The target is the minor capsid protein from Enterococcus.

Target sequence: MLIQKPPKETLIEEFDYREFLGEGDYNKPRYGESIKVKSVRIDRTPKYTFGSQGKQILFNATVFCYVGLTTPLPEFKEQDMLIFDGREHTVVSAAVFKEPYVDQIYSYEIGVI

Starting antibody Fv: VH: EVQLQQSGPVLVKPGASVKISCKASGYTLTGSIMHWVRQSNGKSLEWIGRIYPNNGVTSYKHNFKDKASLTVDKSSSTAYMELHSLTSEDSAVYYCARRSLRYWGQGTTLTVSS VL: QAVVTQESALTTSPGETVTLTCRSSTGAVTTSYFPNWVQEKPDHLFTGLIAGTSTRNPGVPARFSGSLIGDKAALTITGAQTEDEAIYFCALSPNLLYVFGGGTKLTVL

The predicted pose of the binder on its target:
């Protein structure tokens, strides 16, 4: 039994994706080719964490990708780059969620700065 | 540059379990997805599964779902694969790989001998 | 379940251009299949060459390129060298589960 995913009409956004390949010459980051990822939702509400220094940014945005709807679907990981709103965003968290009743991946939640 | 160092060769009897390690040297495993692959006699490669070290979520190829268990110890930057109920058909060289299948460990030879 | 098919063997000569292909039983290979090309040299030495359709790994010589040709993923070696004699594996991941091809033995004579 699979949980129903969001309606396609709610996944109207896209971003360009580049995989972080490590550091190259002069410790500059290297990125792979740009891939356009379609059928996503981008929540631009900042998320915060709280500590002894007060309120600190955790994510500037959260990106939601769903297996079977989002295409293509890269293997998102920390330090990867997402490009949307004319800006480069660095992945700082790539959480993967499974279906509750079957051993299959359901979605990704990607926190970016 | 991160290097993947795997544990040494293992000889065990059928029915045993074994735990293979893959240590990332010079870098932590945080955010680095680890893949596991084996190469059997006849030179075929089989993808076993992957682990997301951030939250420990795993995905397995169907035929390895009950054979393999993947874990990560973030404090030591070490990924582990435990293999259960071994048979001679599990004799192979086992590899860890990261950043998709870009960077590979040196392999761990597993021999299951009756 | 997907079956990934590669040429079993190919022969080329130094300086020639050779193309290895990778076909999926599930349909035409697209960028969402995230092709990976991996080289095996003697004594079980594995090196990733290409991940994704065309993204060459850092340190991999420029003579190796990846592409889609027709319904297949392709690895092209432009100006093959004797050290390129190896077994080349393709892996495809159309639904987040990698499947390897049987590998192509490339001979450079």
């Amino acid at each position: 039994m699979l949980i129903q995913k969001p309606p396609k009409e709610t996944l109207i956004e896209e971003f360009d994706y580049r995989e972080f390949l490590g550091e190259g010459d002069y410790n500059k980051p290297r990125y792979g080719e740009s891939i356009k990822v379609k059928s996503v939702r981008i929540d631009r509400t900042p998320k915060y964490t709280f500590g002894s220094q007060g309120k600190q940014i955790l994510f500037n945005a959260t990106v939601f990708c769903y297996v079977g709807l989002t295409t293509p679907l890269p293997e998102f990981k920390e330090q990867d780059m997402l490009i949307f709103d004319g800006r480069e965003h660095t992945v700082v968290s790539a959480a993967v969620f499974k279906e509750p009743y079957v051993d299959q991946i359901y979605s990704y939640e990607i926190g970016v700065i | 540059e991160v290097q993947l160092q795997q544990s040494g060769p293992v000889l065990v009897k059928p029915g045993a379990s074994v735990k293979i390690s893959c240590k990332a040297s010079g870098y932590t495993l945080t955010g680095s997805i680890m893949h596991w692959v084996r190469q059997s006699n006849g030179k075929s490669l089989e993808w076993i599964g992957r682990i997301y070290p951030n939250n420990g979520v795993t995905s397995y190829k169907h035929n390895f779902k009950d054979k393999a268990s993947l874990t990560v110890d973030k404090s030591s930057s070490t990924a582990y694969m435990e293999l259960h109920s071994l048979t001679s058909e599990d004799s192979a060289v086992y590899y860890c790989a990261r950043r998709s299948l870009r960077y590979w460990g040196q392999g761990t030879t597993l021999t299951v001998s009756s | 379940q997907a079956v990934v098919t590669q040429e079993s063997a190919l022969t080329t000569s130094p300086g020639e251009t050779v193309t290895l292909t990778c076909r999926s039983s599930t349909g035409a290979v697209t960028t969402s299949y995230f092709p990976n090309w991996v080289q095996e040299k003697p004594d079980h030495l594995f090196t990733g060459l290409i991940a994704g359709t065309s993204t060459r790994n850092p340190g991999v010589p420029a003579r190796f390129s990846g592409s889609l040709i027709g319904d297949k993923a392709a690895l092209t070696i432009t100006g093959a060298q004797t050290e390129d004699e190896a077994i080349y594996f393709c892996a495809l991941s159309p639904n987040l589960l990698y499947v390897f091809g049987g590998g192509t033995k490339l001979t450079v004579l």

All structures and outcomes here are computed predictions, with nothing measured in the laboratory.

## Variant 1

Heavy-chain Thr30Tyr, Tyr52Met and Ser100Arg accompany light-chain Ser32Thr (each chain is numbered sequentially). In the starting design, the initial reference, Tyr52 lies against target Val96, Ile105 and Tyr108 and hydrogen-bonds to Tyr108. Thr30 and Ser100 graze target Glu78 and Glu75, respectively, and Ser32 meets target Pro72. The variant ranks far lower. It has no reliable pose, and no single change can be blamed.

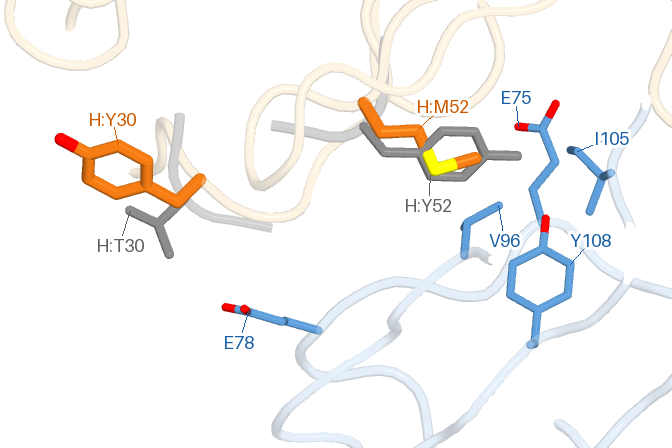
Heavy-chain Tyr52Met and Thr30Tyr near target Glu78, Val96 and Tyr108, with old side chains gray, new ones orange and target residues blue. Throughout, dashed lines are the polar contacts of just the one model drawn; a bond that most other predictions lack is treated as absent in the text.

## Variant 2

Heavy-chain Leu29Phe alters a residue without lasting target contact, while light-chain Thr55Ser removes a methyl group beside target Gly32. The pair ranks far lower and cannot be placed with confidence. The contacts do not explain so large a drop.

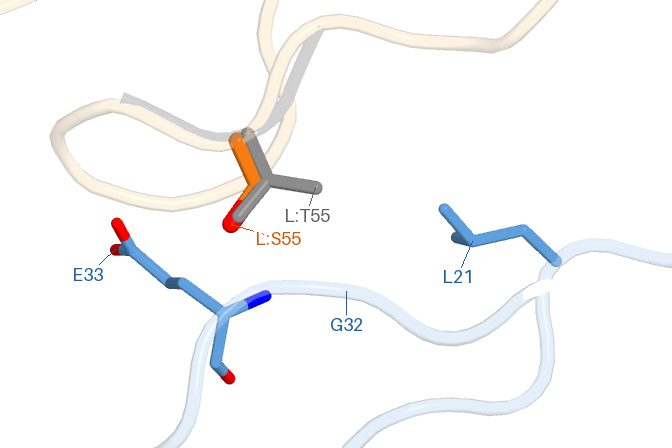
Light-chain Thr55Ser, overlaid on the reference pose, near target Gly32 and Glu33.

## Variant 3

Heavy-chain Tyr52Asp replaces the ring against target Val96, Ile105 and Tyr108, and heavy-chain Arg99Asn removes a positive charge beside target Lys77. This combination ranks far lower, with an uncertain pose. A carboxylate probably suits that hydrophobic patch poorly, although either change could be responsible.

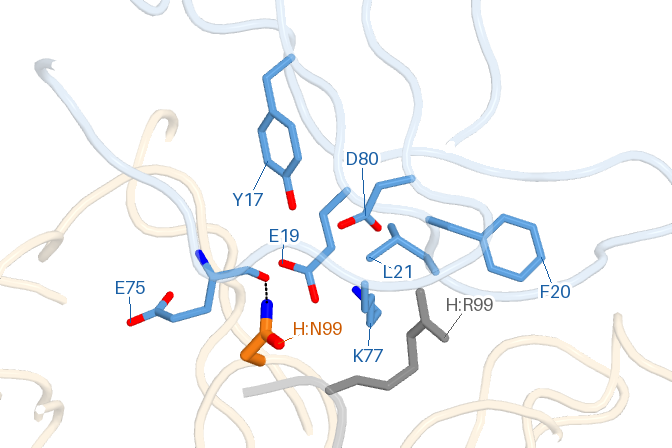
Heavy-chain Arg99Asn near target Glu19, Lys77 and Asp80.

## Variant 4

Heavy-chain Arg102Leu replaces a CDR-H3 residue that forms a salt bridge with target Glu19 and rests on Leu21. The result ranks far lower, and no dependable pose emerges. This reference may rely on the salt bridge, or branched leucine may fit badly.

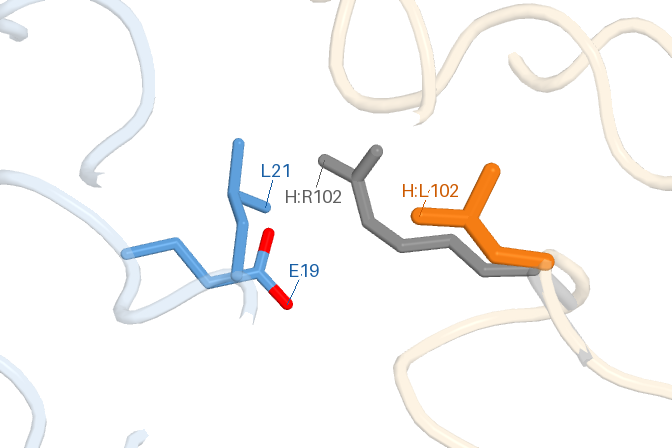
Heavy-chain Arg102Leu, overlaid on the reference pose, near target Glu19 and Leu21.

## Variant 5

Heavy-chain Arg102Tyr replaces the same partner of target Glu19, and light-chain Ser54Pro replaces a serine hydrogen-bonded to target Glu33. Together they rank far lower, leaving the pose unresolved. Lost polar contacts or proline's constraint on CDR-L2 could contribute.

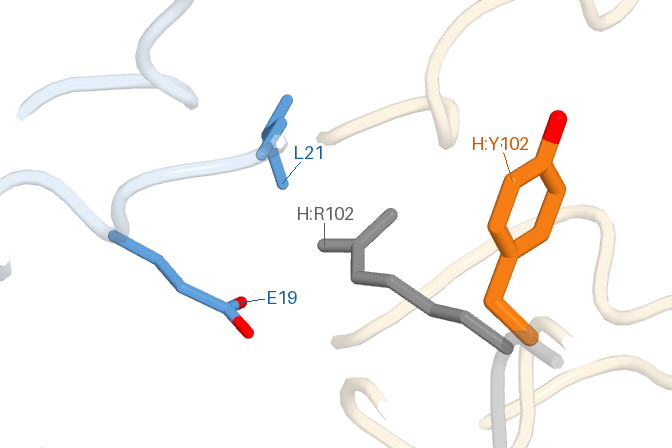
Heavy-chain Arg102Tyr, overlaid on the reference pose, near target Glu19 and Leu21.

## Variant 6

Heavy-chain Tyr52Val shrinks the CDR-H2 residue covering target Val96, Ile105 and Tyr108. On its own it ranks far lower, without a credible pose. Hydrophobicity alone seems insufficient, since valine lacks both the ring's reach and its hydrogen-bonding hydroxyl.

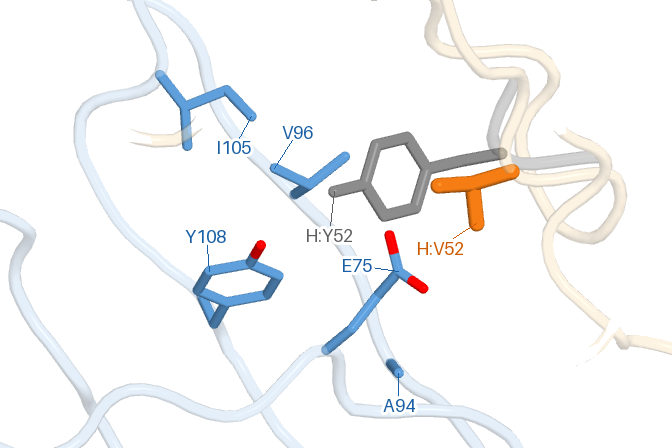
Heavy-chain Tyr52Val, overlaid on the reference pose, near target Val96, Ile105 and Tyr108.

## Variant 7

Heavy-chain Tyr52Leu offers that patch a larger aliphatic group, while light-chain Pro58Trp adds bulk where proline meets target Leu21 and Arg30. The variant ranks far lower and has no trustworthy placement. This fits a preference for tyrosine, though the tryptophan may also interfere.

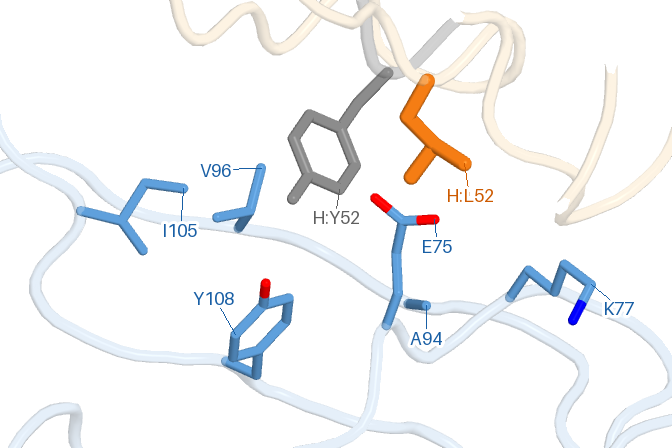
Heavy-chain Tyr52Leu, overlaid on the reference pose, near target Val96, Ile105 and Tyr108.

## Variant 8

Heavy-chain Ser32Tyr enlarges a CDR-H1 residue that has no consistent target contact. It ranks higher and becomes the reference.

The new ring reaches target Phe20, and heavy-chain Thr30, Ile33 and Tyr52 gain contact with target Lys77. Heavy-chain Arg99 no longer holds its charge near that lysine, while heavy-chain Asn55 loses its hydrogen bond to the target Val96 backbone. Added packing and reduced repulsion plausibly explain the gain.

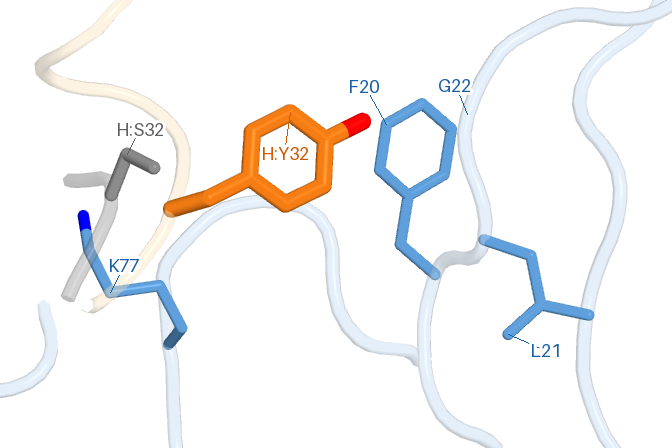
Heavy-chain Ser32Tyr near target Phe20 and Lys77.

## Variant 9

Light-chain Ser32Asp and Phe34Leu change residues that both touch target Pro72, with the phenylalanine also covering target Ile35, Leu73 and Pro74. The pair ranks higher, and both changes are carried forward.

Each new residue still meets target Pro72. Heavy-chain contacts shift: Tyr32 takes over at target Lys77, Tyr52 gains packing with target Tyr108, and the Ser100 backbone hydrogen-bonds to target Glu75. Since local contact shrinks, the benefit may come from the antibody settling differently.

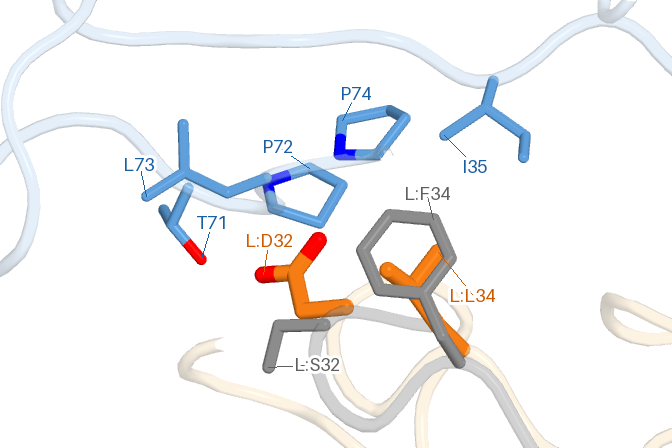
Light-chain Phe34Leu and Ser32Asp near target Ile35, Pro72 and Pro74.

## Variant 10

Heavy-chain Ile33Thr places a hydroxyl where isoleucine leans on target Glu75, and heavy-chain Val57Ile enlarges a residue against target Val96 and Lys98. Ranking higher, this variant becomes the reference.

Thr33 keeps the packing and adds a hydrogen bond to target Glu75, although heavy-chain Ser100 loses its own. Ile57 touches target Val96, and light-chain Asp32 gains a salt bridge with target Lys38. A polar partner probably suits the glutamate, but neither change is tested alone.

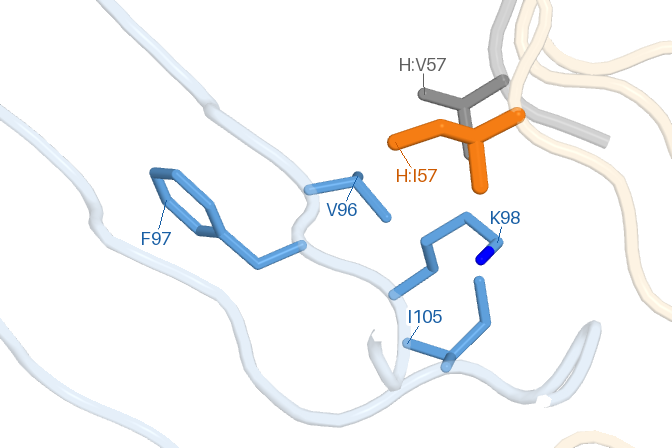
Heavy-chain Val57Ile near target Val96 and Lys98.

## Variant 11

Heavy-chain Gly31Lys adds a charged side chain where glycine only brushes target Lys77. The ranking is about the same, so the reference stays. Lys31 forms a salt bridge with target Glu78, while light-chain Pro58 loses contact with target Arg30. The bridge may barely repay the cost of immobilizing and desolvating lysine.

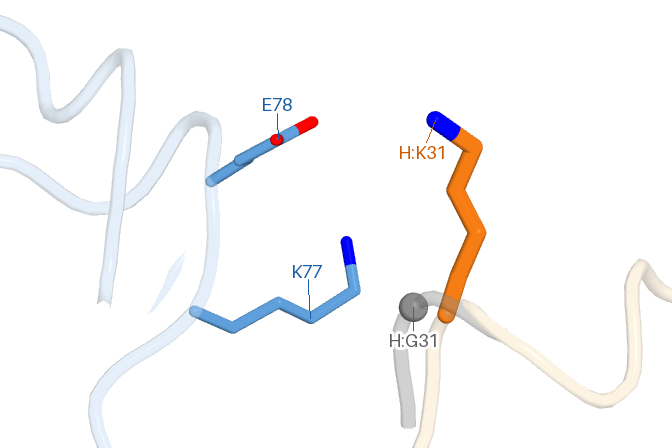
Heavy-chain Gly31Lys near target Lys77 and Glu78.

## Variant 12

Heavy-chain Gly31Lys, beside target Lys77, now joins light-chain Pro35Val, Thr55Ser and Pro94Phe. Neither proline contacts the target steadily, whereas Thr55 meets target Gly32 and hydrogen-bonds to Glu33. The set ranks higher, and all four changes enter the reference.

Lys31 only skims target Lys77, Val35 and Phe94 make no lasting contact, and Ser55 still engages target Gly32 and the Glu33 backbone. Heavy-chain Thr58 and Tyr60 gain hydrogen bonds to target Lys98 and Asp103, respectively. Light-chain Asp32 parts from target Lys38 and Pro72, and heavy-chain Tyr52 from target Ile105. Replacing the prolines may reshape the loops, but that effect is not isolated.

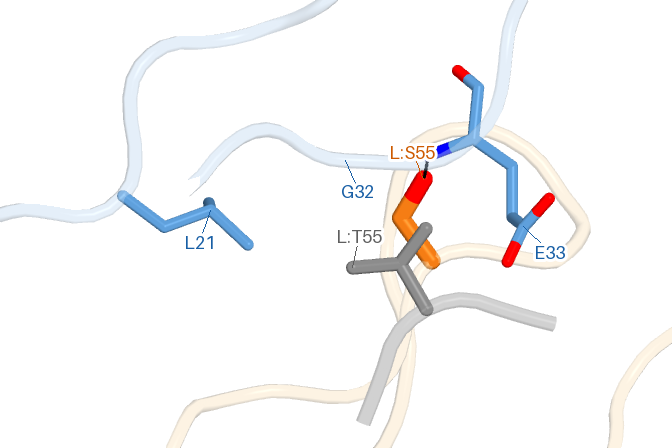
Light-chain Thr55Ser near target Gly32 and Glu33.

## Variant 13

Heavy-chain Ser59Asp introduces a charge where serine contacts target Ile105. It ranks about level with the reference and is not kept. Asp59 preserves that contact. Regained packing by heavy-chain Tyr52 and light-chain Pro58 may offset hydrogen bonds lost at target Lys98 and Asp103.

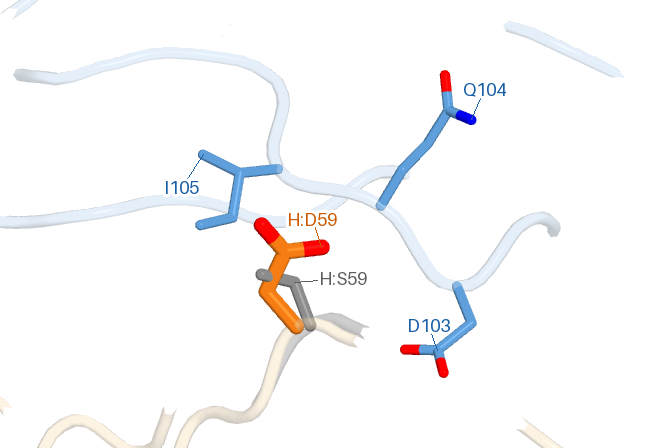
Heavy-chain Ser59Asp near target Asp103 and Ile105.

## Variant 14

Heavy-chain Tyr32Met and Tyr52Arg accompany light-chain Thr31Ile and Leu96Val. Tyr32 rests on target Lys77, and Tyr52 on target Val96 and Tyr108. Thr31 grazes target Pro72, while Leu96 nestles among target Val67, Leu73, Ile105 and Tyr108. The variant ranks far lower.

Met32 retains its contact and Ile31 remains peripheral. However, Arg52 loses target Tyr108, light-chain Val96 scarcely reaches the target, and hydrogen bonds to target Glu75 and Lys98 are lost. Poorer coverage of the hydrophobic patch is a likely cause.

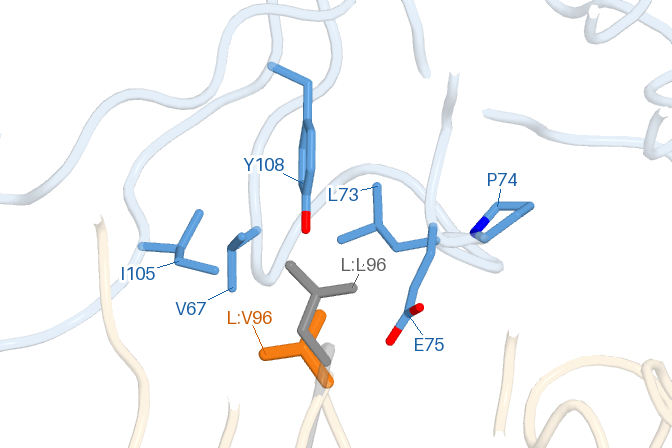
Light-chain Leu96Val near target Val67, Leu73, Ile105 and Tyr108.

## Variant 15

Heavy-chain Arg102Ala truncates the side chain that pairs with target Glu19 and touches Leu21. The ranking hardly moves, and the reference stands. Ala102 makes no stable contact, and hydrogen bonds to target Lys98 and Asp103 are lost elsewhere. The contrast with Arg102Leu suggests that the remodelled interface depends less on this salt bridge, or that alanine fits more easily than leucine.

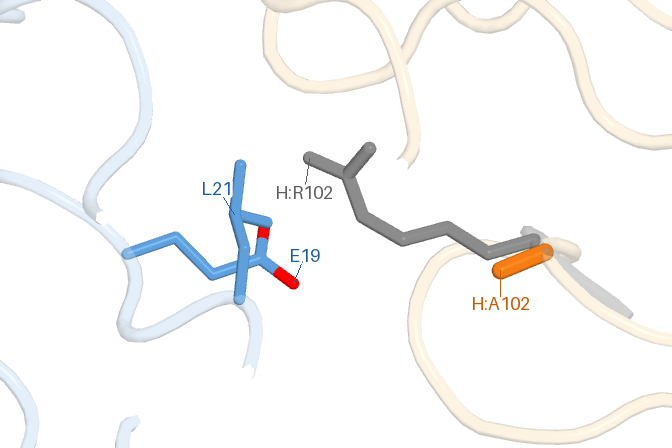
Heavy-chain Arg102Ala near target Glu19 and Leu21.

## Variant 16

Heavy-chain Ile57Val, Thr58Ser and Arg102Tyr accompany light-chain Asn95Asp. Ile57 covers target Val96 and Lys98, Thr58 hydrogen-bonds to that lysine, and Arg102 engages target Glu19 and Leu21. Asn95 meets target Val67 and the Gly68 backbone. The combination ranks about the same and is not adopted.

Val57 and Asp95 preserve their predecessors' contacts, Tyr102 keeps only target Leu21, and Ser58 releases target Lys98. Extra packing at target Arg30, Gln104 and Ile105 may compensate.

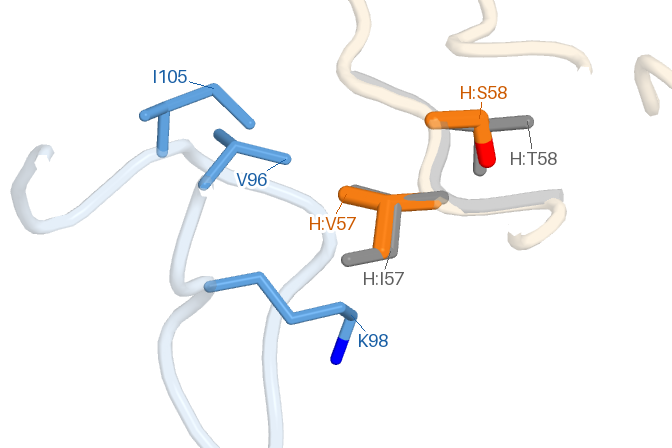
Heavy-chain Ile57Val and Thr58Ser near target Val96 and Lys98.

## Final design

Variant 12 is the best overall and ranks far higher than the start, with a confidently predicted interface. It carries heavy-chain Gly31Lys, Ser32Tyr, Ile33Thr and Val57Ile, and light-chain Ser32Asp, Phe34Leu, Pro35Val, Thr55Ser and Pro94Phe.

Final sequence: VH: EVQLQQSGPVLVKPGASVKISCKASGYTLTKYTMHWVRQSNGKSLEWIGRIYPNNGITSYKHNFKDKASLTVDKSSSTAYMELHSLTSEDSAVYYCARRSLRYWGQGTTLTVSS VL: QAVVTQESALTTSPGETVTLTCRSSTGAVTTDYLVNWVQEKPDHLFTGLIAGTSSRNPGVPARFSGSLIGDKAALTITGAQTEDEAIYFCALSFNLLYVFGGGTKLTVL

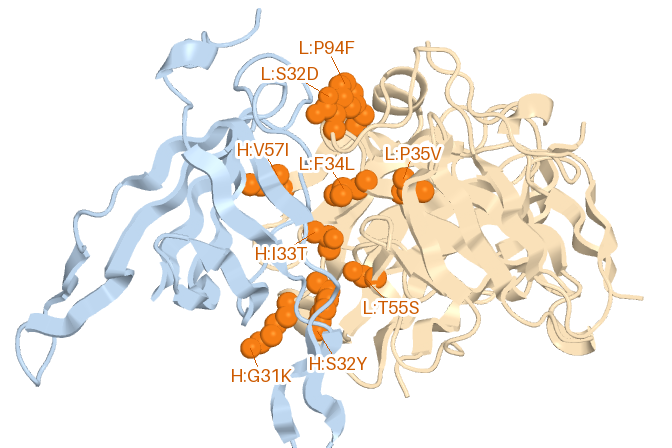
The final complex, with the target pale blue, the binder pale orange and side chains that differ from the start as orange spheres.

The predictions favor covering the target's hydrophobic patch of Val67, Leu73, Val96, Ile105 and Tyr108 with tyrosine at heavy-chain 52 and, less certainly, leucine at light-chain 96. They also favor tyrosine at heavy-chain 32, near target Phe20 and Lys77, and polar or cationic partners for target Glu75, supplied by heavy-chain Thr33, His35 and Arg50. Heavy-chain Arg99 pairs with target Glu19 and Asp80, while heavy-chain Arg102 appears dispensable in the final background.

The clearest thing to avoid is replacing heavy-chain Tyr52, since every variant that does so ranks far lower. Shortening light-chain Leu96 is also suspect, and an added peripheral salt bridge need not improve predicted binding. Context matters: light-chain Thr55Ser and heavy-chain Arg102Tyr each appear in both a much lower-ranked combination and a tolerated one.